# Mutating a minibinder against a Blautia ParB N-terminal domain-containing protein

One arginine stands out at this site on the target, a ParB N-terminal domain-containing protein from unclassified Blautia: it forms salt bridges with two binder aspartates at once. The 93-residue minibinder meets this arginine and the surrounding surface through its second and third helices.

Target sequence: MNGIVSIPVEEIHSFHDHPFRLYEGERLEDMVQSIRDHGVLNPVIVRKAARGYEMLAGHNRTNAAKISGLTEIPAIQYLSGFAEAD

Starting design: SKKEIVEKIKEILKKLKENLKIIKELFKKQYDELSEDERENYKLYISGIEITIKMLEKVIKNPKKISKSLLKAILIFTGDALEDVIRIVKGEQ

In silico complex, binder last:
Amino acid sequence: MNGIVSIPVEEIHSFHDHPFRLYEGERLEDMVQSIRDHGVLNPVIVRKAARGYEMLAGHNRTNAAKISGLTEIPAIQYLSGFAEAD
Amino acid sequence: SKKEIVEKIKEILKKLKENLKIIKELFKKQYDELSEDERENYKLYISGIEITIKMLEKVIKNPKKISKSLLKAILIFTGDALEDVIRIVKGEQ
Repeated sequence: MNGIVSIPVEEIHSFHDHPFRLYEGERLEDMVQSIRDHGVLNPVIVRKAARGYEMLAGHNRTNAAKISGLTEIPAIQYLSGFAEAD
Repeated sequence: SKKEIVEKIKEILKKLKENLKIIKELFKKQYDELSEDERENYKLYISGIEITIKMLEKVIKNPKKISKSLLKAILIFTGDALEDVIRIVKGEQ
């Protein structure tokens, strides 16, 4: 079962490759300001990992959230998978 | 203007629905050949797209209640989400 939960930004890790370029300049500034005004409105997508979470989508939102000073962001994950983590 | 932002949001919604269909077809076609991790990734991507679509449908239904600042934020976040979805579709074809 999938659900939206608030998770610590520092527990979110990119998988070993980083195939996408992060926003810079005005585009990044616009996203950072939107987060300061409204928070992160659209959840990122993560999967449970051995320690913390693997980020599947939302790299730009996560980066901008860190810049904005947020410690947690909304994320979609499998809730029942937490009980099966080893 | 609010009207211009709402029109851009409608465009994002249309493209999200188109790409959702593609991702669902890829998942269905490939299901038996996918690892359990890959199957989980597809399910998470589909869930994320469906949640975003539902949010945008609510926004479009009654945009007058939503400030211009909030509409702009919604556009920025869901545009980013659409870019993620498009890269996933292209990378998995």

Every structure, gain, loss and tie here is computed, not measured. Each trial mutates the current lead, initially the starting design.

## Trial 1: Tyr45→Glu + Ile76→Val

With Tyr45→Glu + Ile76→Val, predicted binding drops sharply. In the lead, binder Tyr45 rests on target Leu56, and binder Ile76 on target Asp30 and Met31. The variant cannot be placed reliably. A charge beside leucine or reduced hydrophobic cover could be responsible.

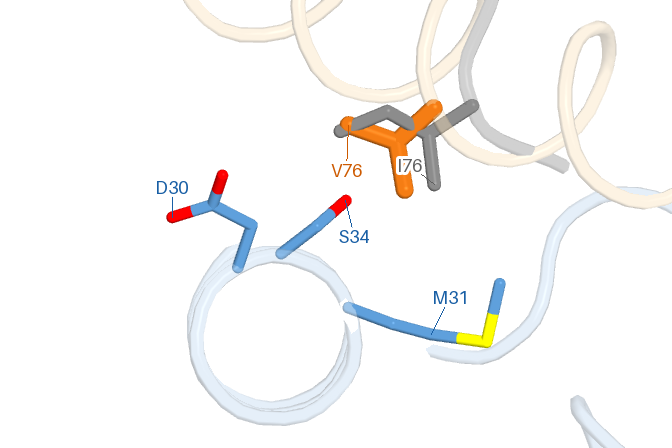
Binder Ile76→Val, old side chain gray and new orange, with target Asp30, Met31 and Ser34 in blue. Only one of the repeated predictions is pictured each time, with dashes for its possible hydrogen bonds; some don't hold up in repeat predictions, and the text doesn't count them.

## Trial 2: Lys43→Val + Ser69→His

Compared with the current lead, Lys43→Val + Ser69→His is predicted to reduce affinity greatly. Valine keeps lysine's contact with target Tyr78, but histidine loses serine's hydrogen bonds to target His38. That loss is a plausible cause, though neither mutation is tested alone.

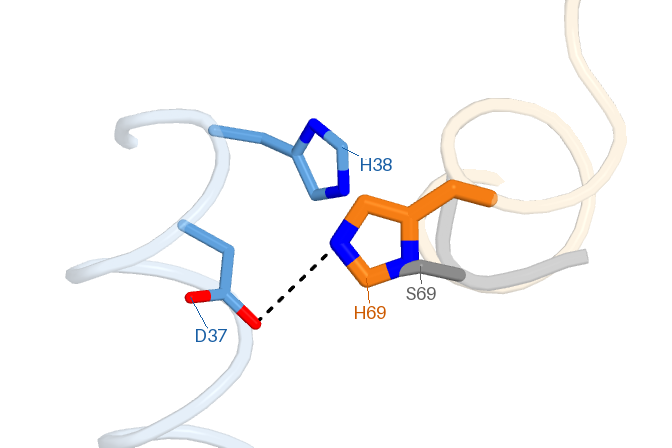
Binder Ser69→His beside target Asp37 and His38.

## Trial 3: Asp37→Trp + Asp80→Gln

For Asp37→Trp + Asp80→Gln, the computed call is much weaker binding. In the lead, binder Asp37 pairs with target Arg47, while binder Asp80 pairs with target Arg61 and hydrogen-bonds to Tyr23 and Asn60. Removing both charges probably hurts, but no dependable pose emerges to show how.

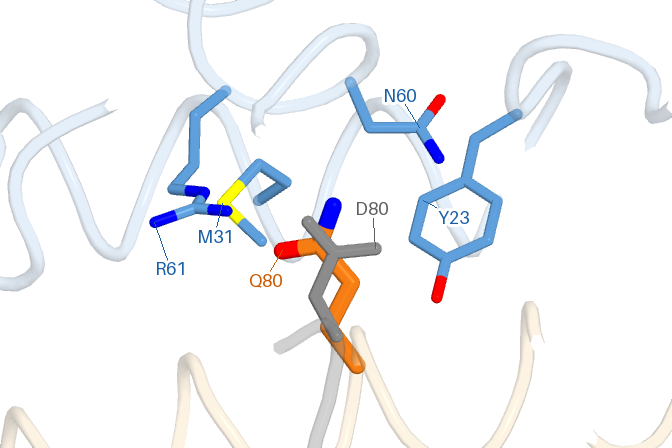
Binder Asp80→Gln among target Tyr23, Met31, Asn60 and Arg61.

## Trial 4: Lys43→Phe + Asp80→Ala

Following Lys43→Phe + Asp80→Ala, the binder is expected to hold far less tightly. Phenylalanine lies against target Tyr78 and Glu84. Alanine still touches target Tyr23 but cannot make aspartate's hydrogen bonds or salt bridge. The binder shifts, losing hydrogen bonds to target Arg47 too. Either mutation may contribute.

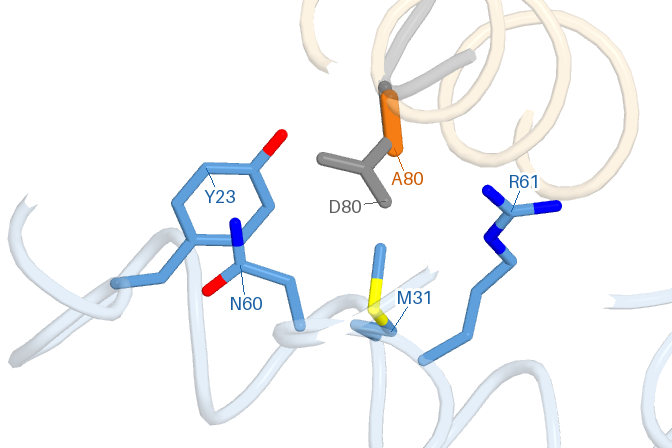
Binder Asp80→Ala among target Tyr23, Met31, Asn60 and Arg61.

## Trial 5: Ala81→Lys

The Ala81→Lys variant is predicted to show far weaker binding. Alanine only grazes target Asn42 and Arg61, and the variant has no trustworthy placement. A long, positive side chain may crowd this spot and repel the arginine.

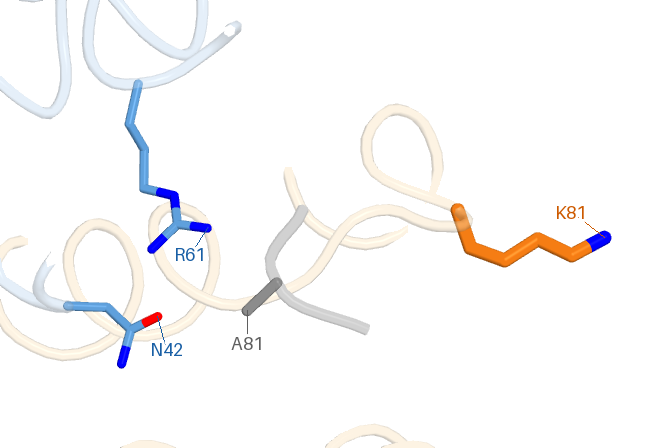
Binder Ala81→Lys, laid onto the earlier design's pose, with target Asn42 and Arg61.

## Trial 6: Leu44→Val

With Leu44→Val, modelled binding falls steeply. Leucine touches target Arg47, Leu56, Ile76, Gln77 and Tyr78. Valine keeps the last three and adds Ile45, but misses Arg47 and Leu56. Its shorter reach and lower helix propensity may both matter.

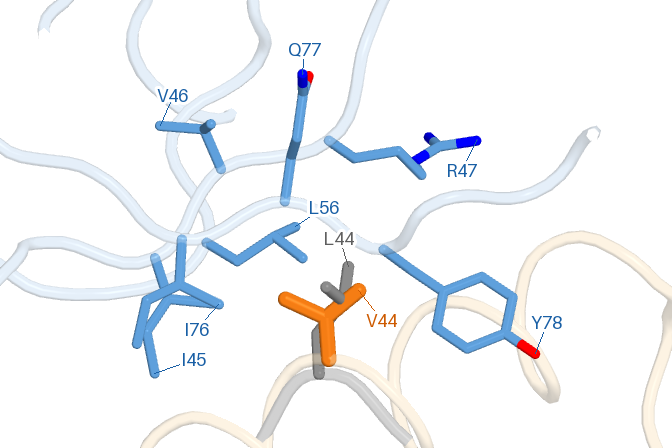
Binder Leu44→Val with target Ile45, Arg47, Leu56, Ile76, Gln77 and Tyr78.

## Trial 7: Ile74→Val + Ala81→Val

Relative to the current lead, Ile74→Val + Ala81→Val is predicted to enhance affinity. Binder position 74 still only brushes target Leu41, whereas Val81 now sits against target Asn42. Filling that space may help, although the credit cannot be divided. Binder Met55 moves from target Asn42 to Leu41. Binder Leu44 loses target Arg47 and Leu56, so those contacts alone seem not to explain trial 6. Both mutations carry forward.

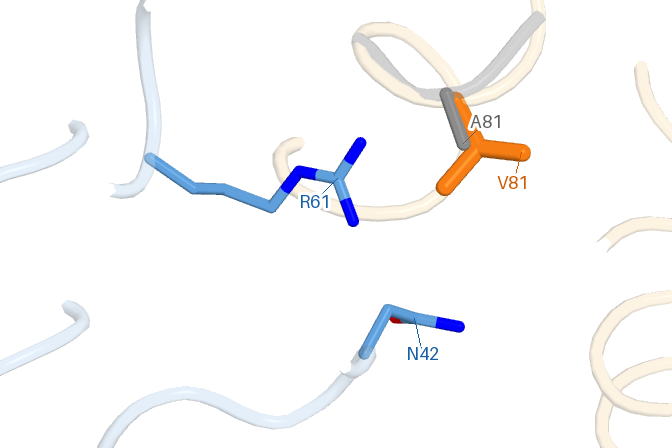
Binder Ala81→Val beside target Asn42 and Arg61.

## Trial 8: Met55→Lys

For Met55→Lys, the prediction is weakened binding. Methionine leans on target Leu41, which lysine scarcely reaches. The pose shifts, and binder Asp37 loses its salt bridge to target Arg47, so the cost may extend beyond the local contact.

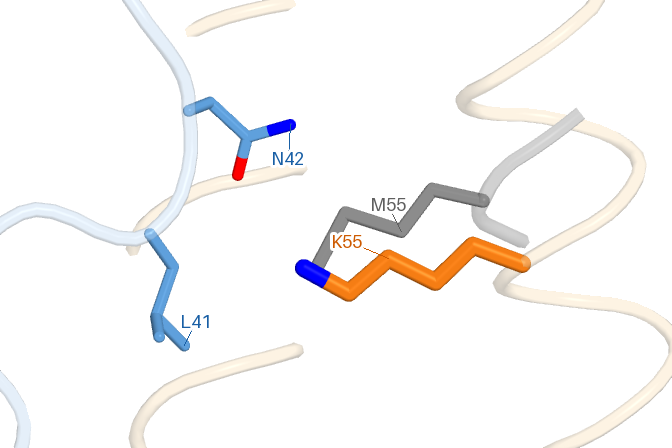
Binder Met55→Lys near target Leu41 and Asn42.

## Trial 9: Phe77→Gln

Following Phe77→Gln, the binder is expected to bind more tightly. Phenylalanine contacts target Ser34, Ile35, Val40, Leu41, Asn42 and Arg61. Glutamine stays against Leu41 and hydrogen-bonds to Ser34 and the backbone of Gly39 and Leu41. Its amide apparently satisfies polar groups that the ring only covers. Gln77 joins the lead.

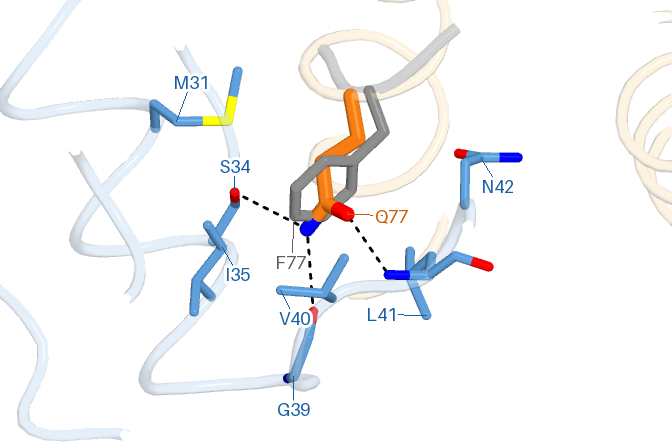
Binder Phe77→Gln with target Ser34, Ile35 and Gly39 through Asn42.

## Trial 10: Leu70→Ile + Arg87→Gln

The Leu70→Ile + Arg87→Gln variant is predicted to bind on par with the current lead. Isoleucine keeps contact with target His38 but loses a backbone hydrogen bond to it and the Leu41 contact. Glutamine largely gives up arginine's contact with target Phe20. These losses appear tolerable.

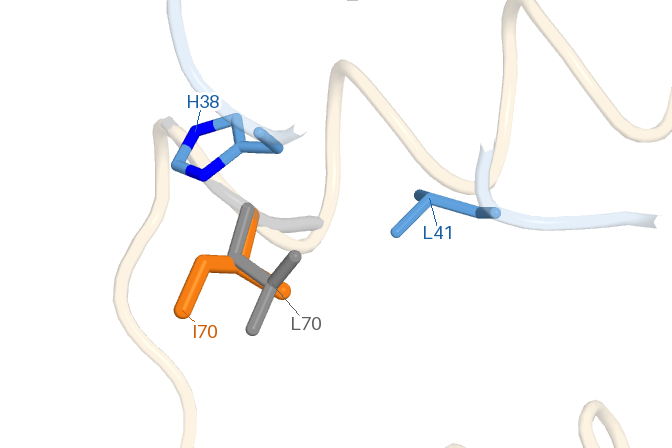
Binder Leu70→Ile beside target His38 and Leu41.

## Trial 11: Thr52→Ala + Thr78→Ser

With Thr52→Ala + Thr78→Ser, computed binding stays put. Alanine removes the hydrogen bond from binder Thr52 to target Asn42, while position 78 hardly meets that asparagine with either side chain. The bond seems to add little.

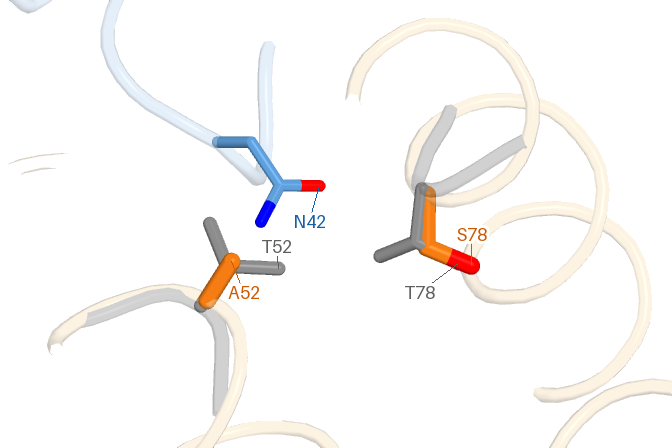
Binder Thr52→Ala + Thr78→Ser around target Asn42.

## Trial 12: Met55→Lys

Compared with the current lead, now carrying Gln77, Met55→Lys is predicted to preserve affinity. Lysine replaces methionine's packing against target Leu41 with a hydrogen bond to its backbone. That bond, absent in trial 8, may compensate, suggesting that a mutation's cost depends on its surroundings.

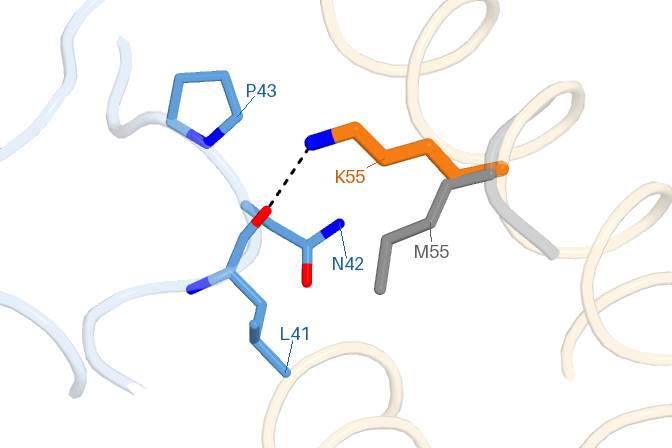
Binder Met55→Lys with target Leu41, Asn42 and Pro43.

## Trial 13: Thr52→Ala

For Thr52→Ala alone, the computed call is unchanged binding. The hydrogen bond to target Asn42 disappears again, perhaps cheaply because water can stand in for the hydroxyl.

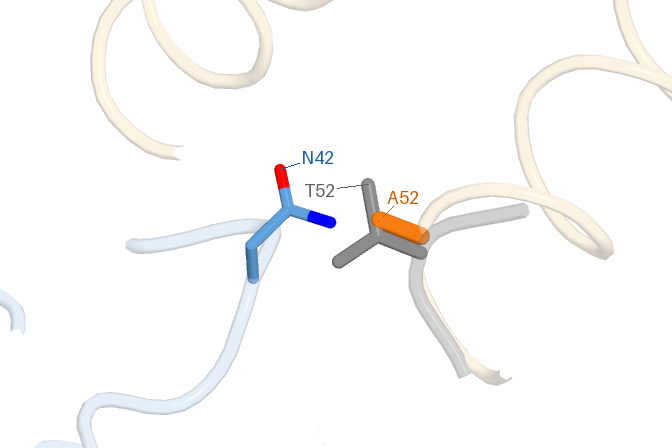
Binder Thr52→Ala beside target Asn42.

## Trial 14: Ala73→Lys

Following Ala73→Lys, the binder is expected to hold less tightly. Alanine fits against target Ser34 and His38. Lysine keeps both contacts, adding a backbone hydrogen bond to Ser34 and a salt bridge to target Asp37. However, binder Ser69 loses its hydrogen bonds to His38, which may outweigh the gains.

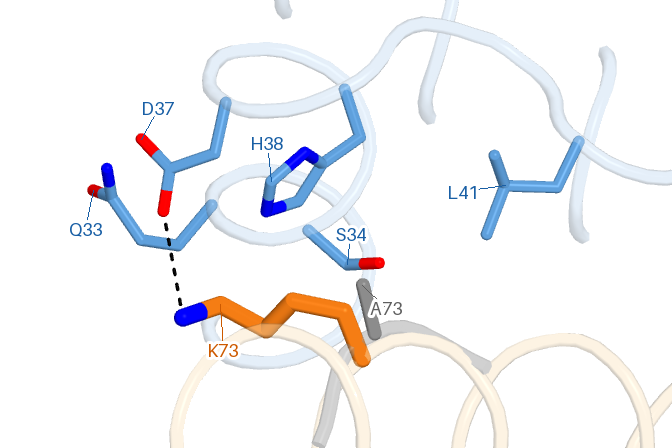
Binder Ala73→Lys with target Ser34, Asp37 and His38.

## Trial 15: Thr78→Ser

The Thr78→Ser variant is predicted to match the current lead. Both side chains merely skim target Asn42, so the missing methyl probably does little at the interface.

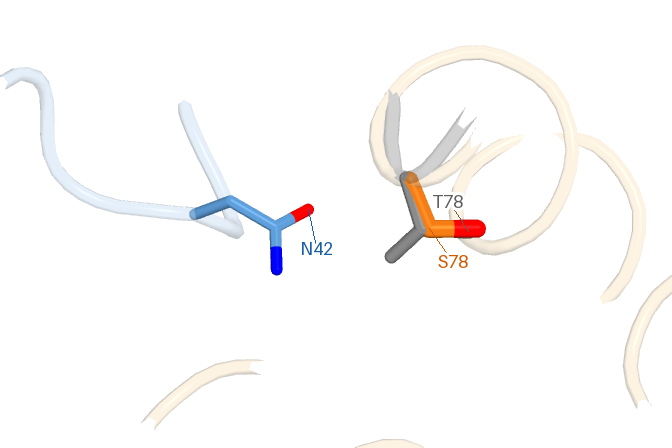
Binder Thr78→Ser near target Asn42.

## Trial 16: Gln77→Asp + Gln93→Pro

With Gln77→Asp + Gln93→Pro, modelled binding holds steady. Aspartate keeps the hydrogen bond to the backbone of target Leu41 and trades those to Ser34 and Gly39 for bonds to Asn42, seemingly an even exchange. Binder position 93 makes no lasting target contact either way.

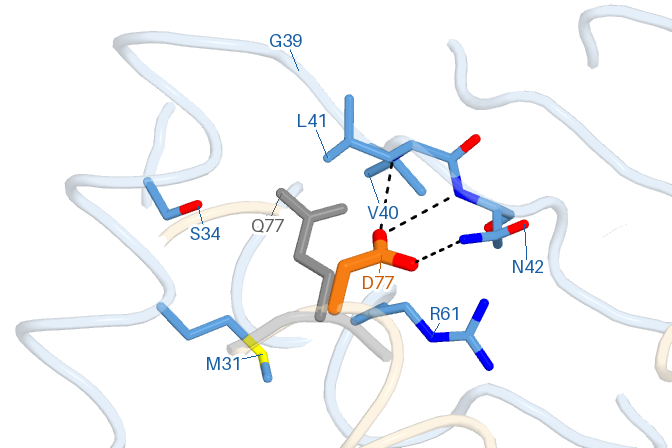
Binder Gln77→Asp with target Ser34, Gly39, Leu41 and Asn42.

## Trial 17: Asn41→Asp

Against the current lead, Asn41→Asp is predicted to maintain affinity. Aspartate keeps asparagine's contact with target Leu56 and forms a salt bridge with target Arg47, while binder Asp37 loses its own. The arginine appears simply to change partners.

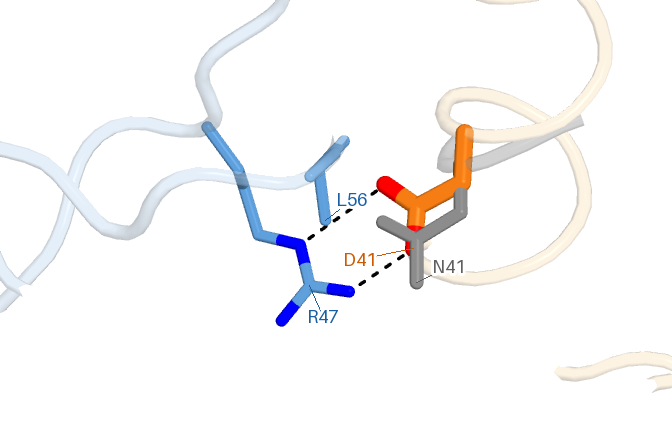
Binder Asn41→Asp beside target Arg47 and Leu56.

## Trial 18: Glu40→Lys + Ser47→Ala

For Glu40→Lys + Ser47→Ala, the prediction is essentially unchanged binding. Lysine drops glutamate's contact with target Tyr78, and binder position 47 remains marginal. Binder Asp37 also loses its salt bridge to target Arg47. The contacts do not explain why this costs so little.

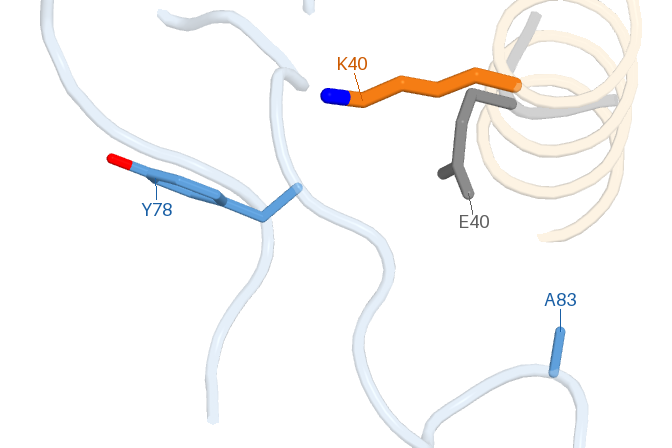
Binder Glu40→Lys with target Tyr78 and Ala83.

## The final design and the target's preferences

The best design overall carries Ile74→Val + Phe77→Gln + Ala81→Val. It has a confidently modelled interface and is predicted to bind better than the start.

Final sequence: SKKEIVEKIKEILKKLKENLKIIKELFKKQYDELSEDERENYKLYISGIEITIKMLEKVIKNPKKISKSLLKAVLIQTGDVLEDVIRIVKGEQ

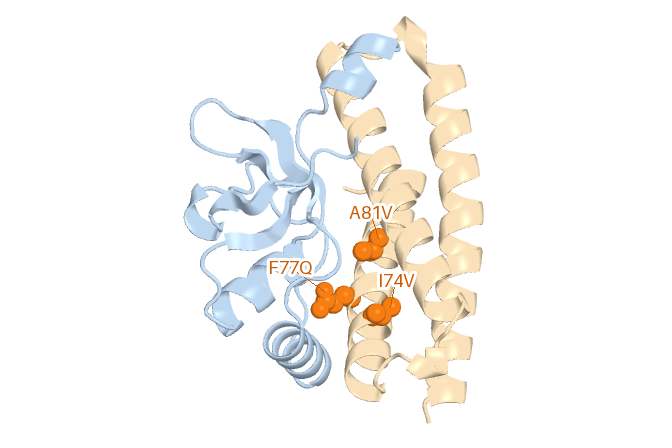
The final complex, target pale blue and binder pale orange, with side chains that differ from the start as orange spheres.

On binder helix 3, the predictions favor a hydrogen-bonding side chain at 77, glutamine or apparently aspartate, facing the target's Gly39 to Asn42 loop. They favor small residues at 69 and 73 beside target His38, and valine at 81, tested only alongside Val74. Binder Asp80 and Asp84 pair with target Arg61, and binder Glu83 with target Arg27. Keeping these acids looks sensible, though Asp80 changes only in double mutants and the others are untested.

On helix 2, the predictions favor leucine at 44 against target Ile76, Gln77 and Tyr78, and possibly tyrosine at 45 against target Leu56. Binder positions 41, 52 and 78 tolerate the substitutions tried, as do 40, 47, 70 and 87 in paired mutations. The predictions argue against shortening Leu44 to valine, removing Asp80's charge, or placing lysine at 73 or 81, and they tolerate lysine at 55 only once Gln77 is in place.